User: The target is the serine/threonine protein phosphatase PrpC from Desulfosalsimonas propionicica: MMIGPRHRQEDCIVDGQCLFQADLLSRRHSFSTDTLLLAVCDGMGGHQGGAEASQFTCRQIESHNWTNDISRQAVHDALNTIQARAEKDLPLHCGTTIAGLLCDGMTAIVFNAGDSRVYRFHSDFIEYVSHDHSLVQDLVDQKMVNAEKAATHPYKHLIEFGIGPVFAQVWPQRNIYTDVHPVNGSATYLICSDGLTDIFPDSQIHEILGPEPVKNGARLANAARRKGLTDNTSFIIARLEE

The starting minibinder is: MEKFKYKIDVEQYFDKELKKQIYVLSFKIFYIGESVPIQVRTFTAKNSKVLIKILKRILKFLEKNKDKYEEIN

How does it sit?

Reply: All structures and outcomes here are computational estimates, and none has been measured. The binder's third strand pairs with the target's strand at Ile126 and Tyr128, while its helix rests on target Phe125. Its first two strands and their connecting loop reach target residues around Lys143 and Ser203. Below, residues numbered above 100 are the target's, as is Arg72; the rest are the binder's.

User: What happens with Ile38 to Asn and Phe43 to Ser? Ile38 grazes Tyr177 and Thr178, and Phe43 packs against Phe125 and Glu127.

Reply: This mutant is far inferior by the score, with no reliable placement on the target. Serine probably cannot replace the ring's packing, though either substitution could contribute.

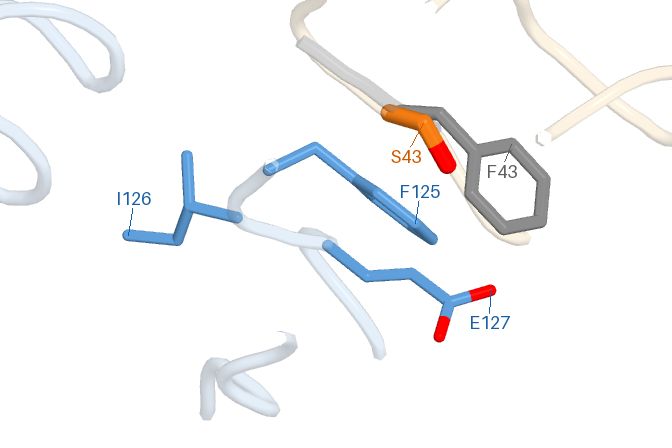
Phe43 to Ser near target Phe125 and Glu127, with the old side chain gray, the new orange and target residues blue. Dashes in these pictures mark polar contacts in a single prediction; a bond that most other predictions lack is treated as absent in the text.

User: Ile22 to Val and Val40 to Ile? Ile22 touches Ser203; Val40 touches His131 and hydrogen-bonds through its backbone to Tyr177.

Reply: Conservative as they look, the pair is far inferior. No dependable pose emerges, so contacts cannot explain why.

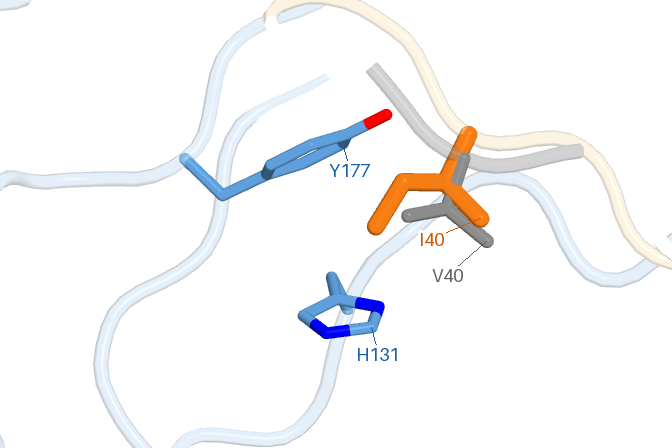
Val40 to Ile near target His131 and Tyr177.

User: Lys28 to Arg, Thr42 to Trp and Arg57 to Ile? Lys28 forms a salt bridge with Asp141, Thr42 pairs with Tyr128, and Arg57 brushes His122 and Phe125.

Reply: By the score it is much inferior, and its placement is uncertain. Bulky tryptophan may crowd the paired strands.

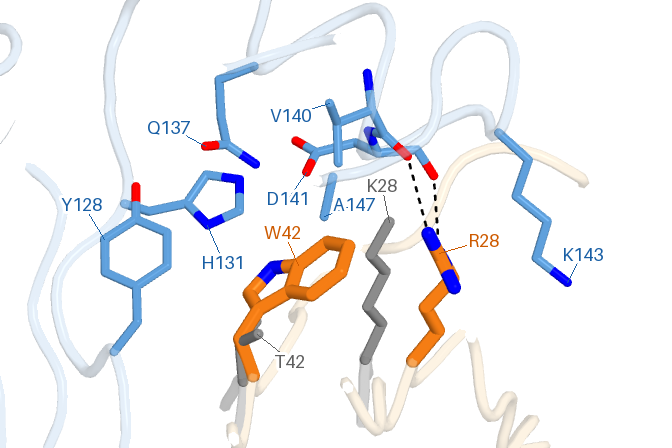
Thr42 to Trp and Lys28 to Arg, with target Tyr128 and Asp141.

User: Val36 to Phe and Val40 to Ser? Val36 has no stable contact, while Val40 lies against His131.

Reply: The mutant is superior by the score and becomes the best design so far. Phe36 packs against His131, His133 and Tyr177. Ser40 keeps the backbone bond to Tyr177 and adds a hydrogen bond to His131. An aromatic ring and a small hydroxyl plausibly suit these polar rings, though the credit is shared.

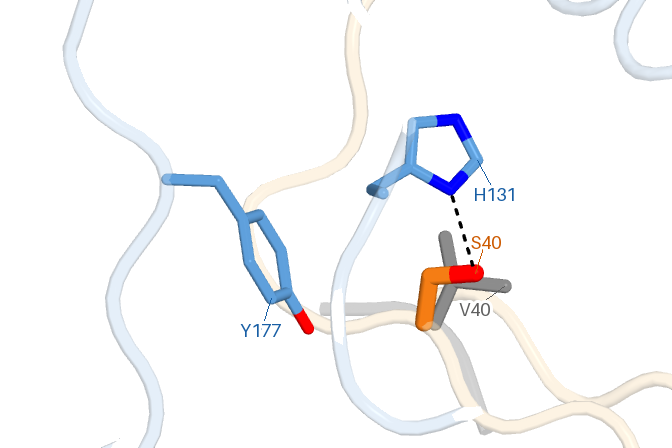
Val40 to Ser near target His131 and Tyr177.

User: From there, Ile22 to Tyr, Lys28 to Gln and Val50 to Lys? The old residues contact Ser203, Asp141, and Asp124 with Phe125, respectively.

Reply: The result is far inferior, with no trustworthy pose. Glutamine cannot form a salt bridge, and lysine may suit Phe125 poorly.

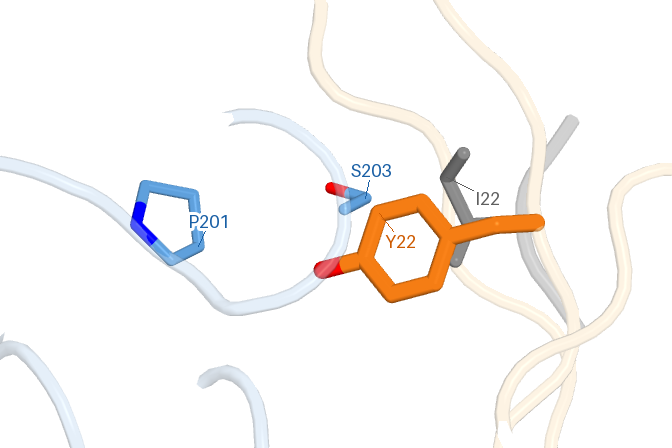
Ile22 to Tyr, overlaid on the earlier pose, near target Pro201 and Ser203.

User: Lys7 to Arg, Ile38 to Tyr, Asp67 to Glu and Ile72 to Leu? Lys7 bonds to Asp141's backbone, Ile38 skims target Arg72, Tyr177 and Thr178, and the others lack steady contacts.

Reply: This one is superior, and all four carry forward. Arg7 hydrogen-bonds to the backbones of Val140 and Asp141 and touches Lys143 despite their like charges. Tyr38 packs against and hydrogen-bonds to target Arg72. These longer reaches probably explain the gain, since Glu67 and Leu72 still make no steady contact.

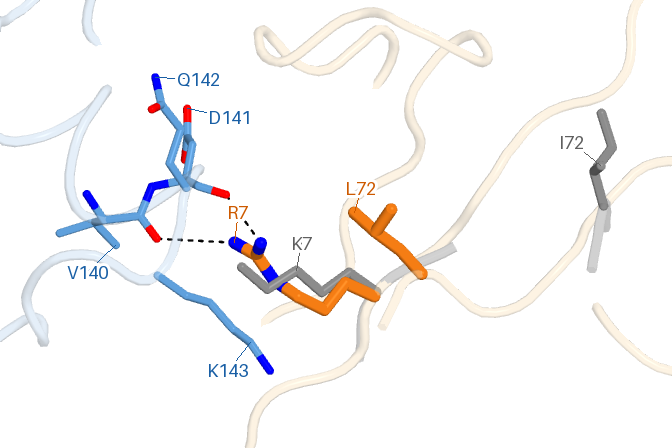
Lys7 to Arg and Ile72 to Leu, with target Val140, Asp141 and Lys143.

User: Val10 to Asn, Tyr31 to Arg and Val50 to Ile? Only Val50 has steady contacts, with Asp124 and Phe125.

Reply: Superior by the score, this becomes the best design so far. Ile50 keeps Phe125 but leaves Asp124, and Ala45 now touches Phe125 too. Fuller hydrophobic cover of that ring may help, although Asn10 and Arg31 could act indirectly.

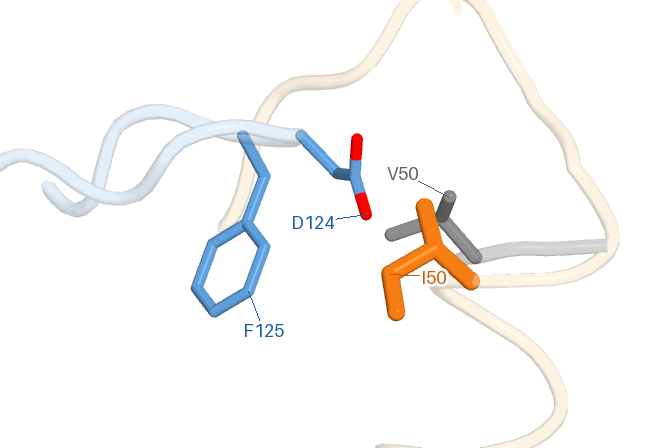
Val50 to Ile near target Asp124 and Phe125.

User: Asp15 to Asn and Phe36 to Met? Asp15 hydrogen-bonds to Ser203 and Gln204; Phe36 sits against His131, His133 and Tyr177.

Reply: That is inferior to the best design so far. Asn15 loses both bonds, and Met36 packs only against Asn175. The carboxylate is probably the better acceptor, and the flat ring the better partner for aromatics.

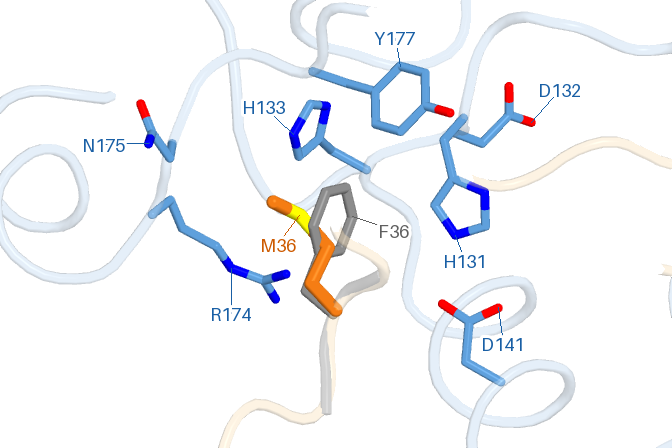
Phe36 to Met, with target His131, His133, Asn175 and Tyr177.

User: Asp15 to Pro, Lys46 to Glu and Ile54 to Leu? Asp15 holds those same bonds, Lys46 pairs with Glu207, and Ile54 touches Phe125.

Reply: The score rates it inferior. Leu54 retains Phe125, but Pro15 loses contact and Glu17 loses its salt bridge to Lys227. Glu46 also puts a negative charge beside Glu207, which is likely repulsive.

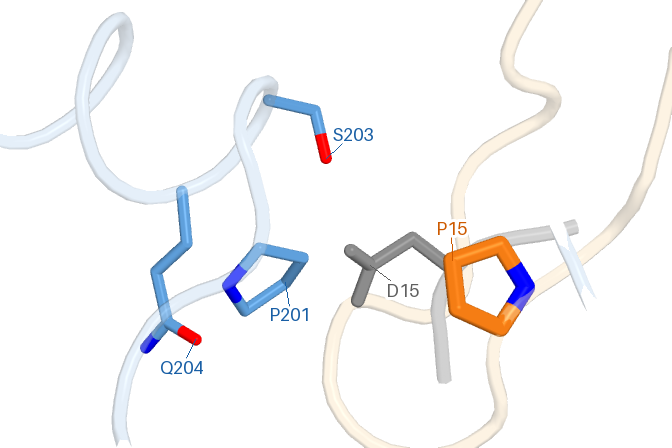
Asp15 to Pro near target Ser203 and Gln204.

User: Arg7 to Gln, Glu11 to Met, Lys20 to Arg and Ile54 to Pro? Arg7 and Glu11 bond to the backbones of Asp141 and Ala147, Lys20 pairs with Glu207, and Ile54 meets Phe125.

Reply: It comes out inferior. Arg20 keeps the salt bridge, but Gln7 and Met11 lose the backbone bonds. Pro54 still touches Phe125, though proline may strain the helix.

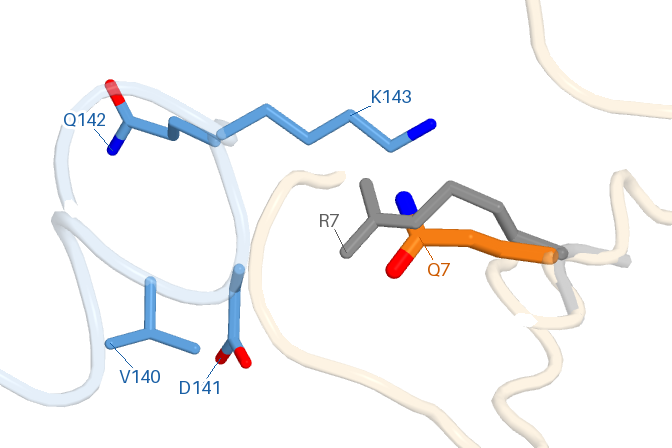
Arg7 to Gln near target Asp141 and Lys143.

User: Phe36 to Val, Ser40 to Val and Thr42 to Val? The first two share His131 and Tyr177, and Thr42 pairs with Tyr128.

Reply: This mutant is inferior by the score. Val42 preserves the pairing, whereas Val36 only grazes Arg174 and Val40 cannot hydrogen-bond to His131. Those two reversions are the likelier cause.

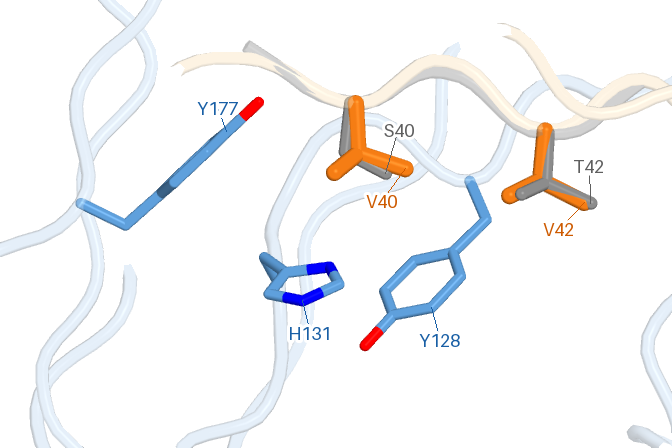
Ser40 to Val and Thr42 to Val, with target Tyr128, His131 and Tyr177.

User: Lys20 to Glu and Phe43 to Thr, replacing a salt bridge to Glu207 and packing against Phe125 and Glu127?

Reply: Together they are inferior. Glu20 makes no steady contact, probably repelled by Glu207. The smaller Thr43 reaches only Phe125, and Arg41 loses its bonds to Glu127 and Val180.

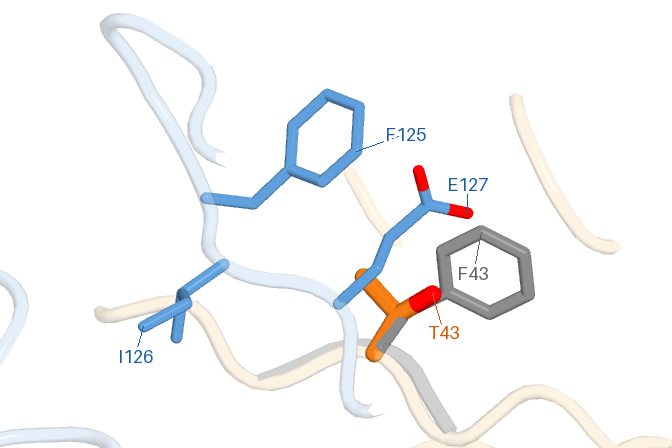
Phe43 to Thr near target Phe125 and Glu127.

User: Lys20 to Phe, Lys28 to Gly, Ala45 to Thr and Lys46 to Ser? Lys20 and Lys46 pair with Glu207, Lys28 with Asp141, and Ala45 touches Phe125.

Reply: The mutant is inferior by a wide margin and has no credible pose. Stripping the positive charges that face those acidic residues is a plausible cause.

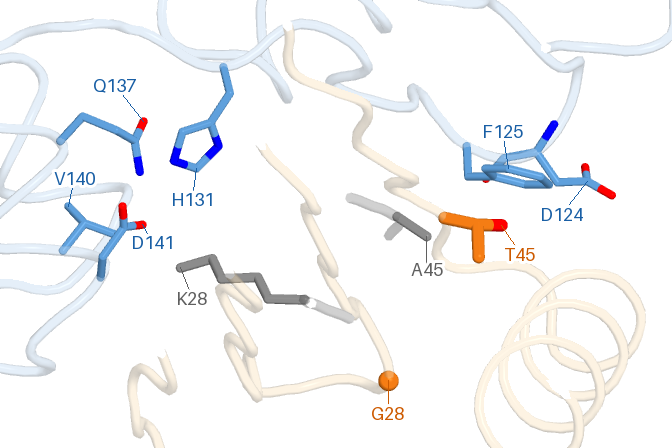
Lys28 to Gly and Ala45 to Thr, overlaid on the earlier pose, with target Asp141 and Phe125.

User: Glu17 to Asp, Leu18 to Gln, Ser40 to Asn and Phe43 to Arg? Glu17 pairs with Lys227, Leu18 covers Ser203, Gln204 and Glu207, Ser40 bonds to His131, and Phe43 covers Phe125 and Glu127.

Reply: By the score, it is inferior. Gln18 bonds to Ser203, Asn40 to His131 and Ser130, and Arg43 to Glu127. However, the shorter Asp17 loses its salt bridge, Asp15 its hydrogen bonds, and Arg41 its pairing with Glu127. Some new bonds seem merely to displace old ones.

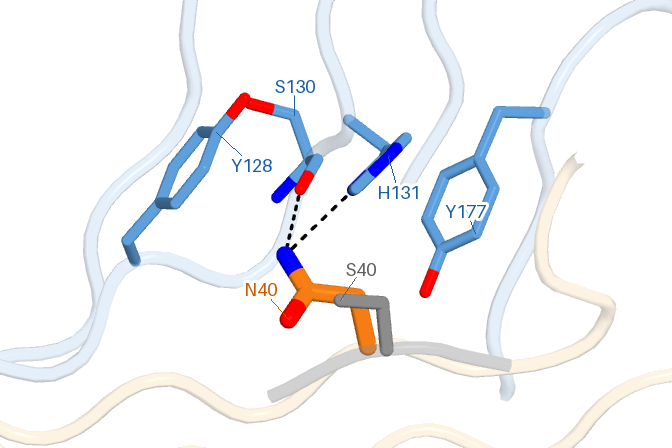
Ser40 to Asn near target Ser130, His131 and Tyr177.

User: Ser40 to Val and Phe43 to Leu, where serine bonds to His131 and phenylalanine spans Phe125 and Glu127?

Reply: This pair proves inferior. Val40 loses that bond, Leu43 touches only Phe125, and Phe36 moves from its aromatic partners to Asp138 and Arg174. Ser40 may help seat that ring, though this mutant does not isolate it.

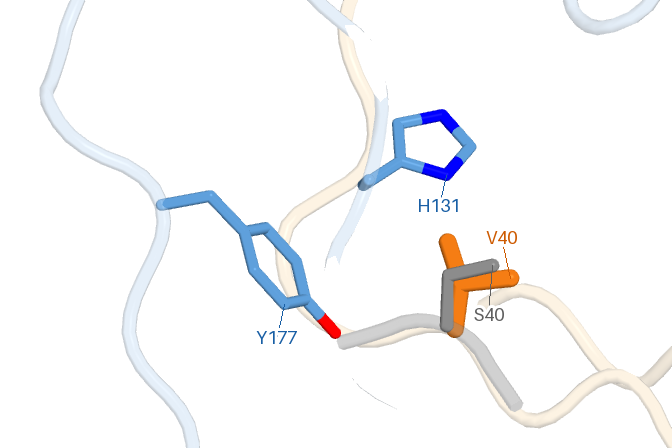
Ser40 to Val near target His131 and Tyr177.

User: Asp15 to Ala and Phe43 to Met? The former bonds to Ser203 and Gln204; the latter rests on Phe125 and Glu127.

Reply: It is far inferior by the score. The binder shifts, and neither new residue holds a steady contact. Losing two separate anchors probably lets it slide.

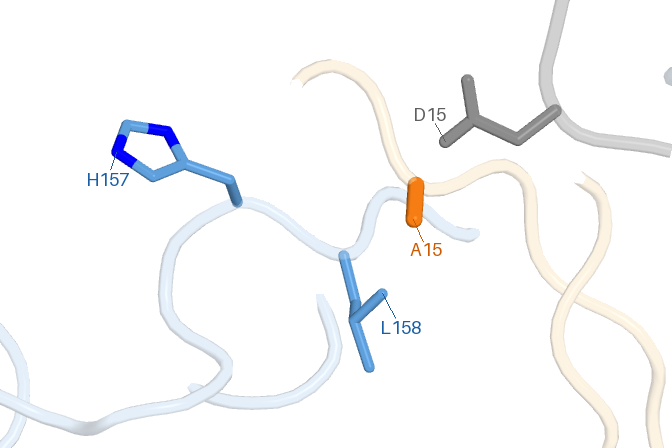
Asp15 to Ala, with the old binder overlaid on the new pose, and target His157 and Leu158.

User: Arg7 to Gln, Ser40 to Val and Ile54 to Phe? They currently contact Asp141 and Lys143, His131 and Tyr177, and Phe125, respectively.

Reply: The combination is inferior. Gln7 keeps the backbone bond to Asp141 here, and Phe54 still meets Phe125. Val40's missing bond to His131 is one possible reason, alongside lost packing on Asp141 and His181.

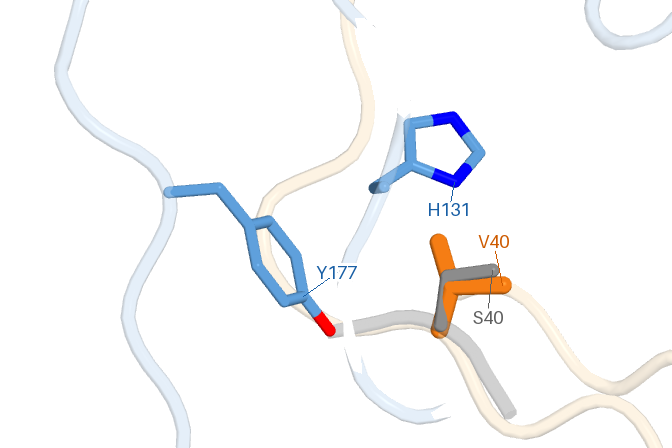
Ser40 to Val beside target His131 and Tyr177.

User: Which design is best overall?

Reply: The one carrying Arg7, Asn10, Arg31, Phe36, Tyr38, Ser40, Ile50, Glu67 and Leu72. It is far superior to the start by the score, with a confidently predicted interface: MEKFKYRIDNEQYFDKELKKQIYVLSFKIFRIGESFPYQSRTFTAKNSKILIKILKRILKFLEKNKEKYEELN

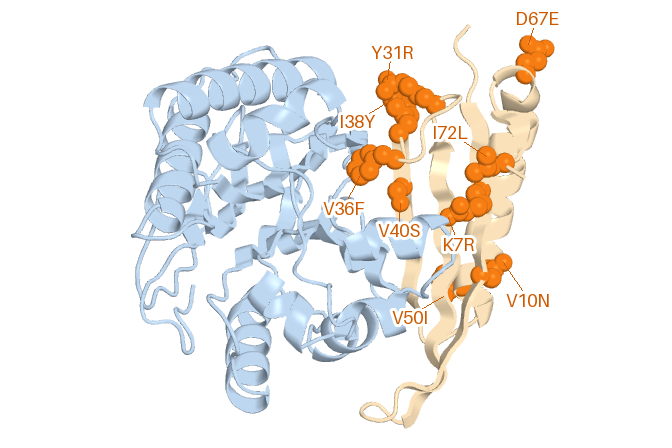
The final complex, with the target pale blue, the binder pale orange and changed side chains as orange spheres.

User: What does this target want from a binder?

Reply: The predictions favor backbone pairing from Thr42 and Thr44 to target Tyr128 and Ile126, with Phe43, Ala45, Ile50 and Ile54 covering Phe125. Around His131 they favor an aromatic ring at binder position 36 and a small hydrogen-bonding side chain at 40. Tyr38 suits target Arg72, and Arg7 suits the backbone at Asp141.

They also favor Asp15 for Ser203 and Gln204, Glu17 for Lys227, and positive charges at 20, 28, 41 and 46 facing the target's acidic residues. They disfavor acids opposite Glu207, replacing Asp15 or Phe43, and probably bulk at 42. Every mutant combines substitutions, so each single-position preference remains an inference.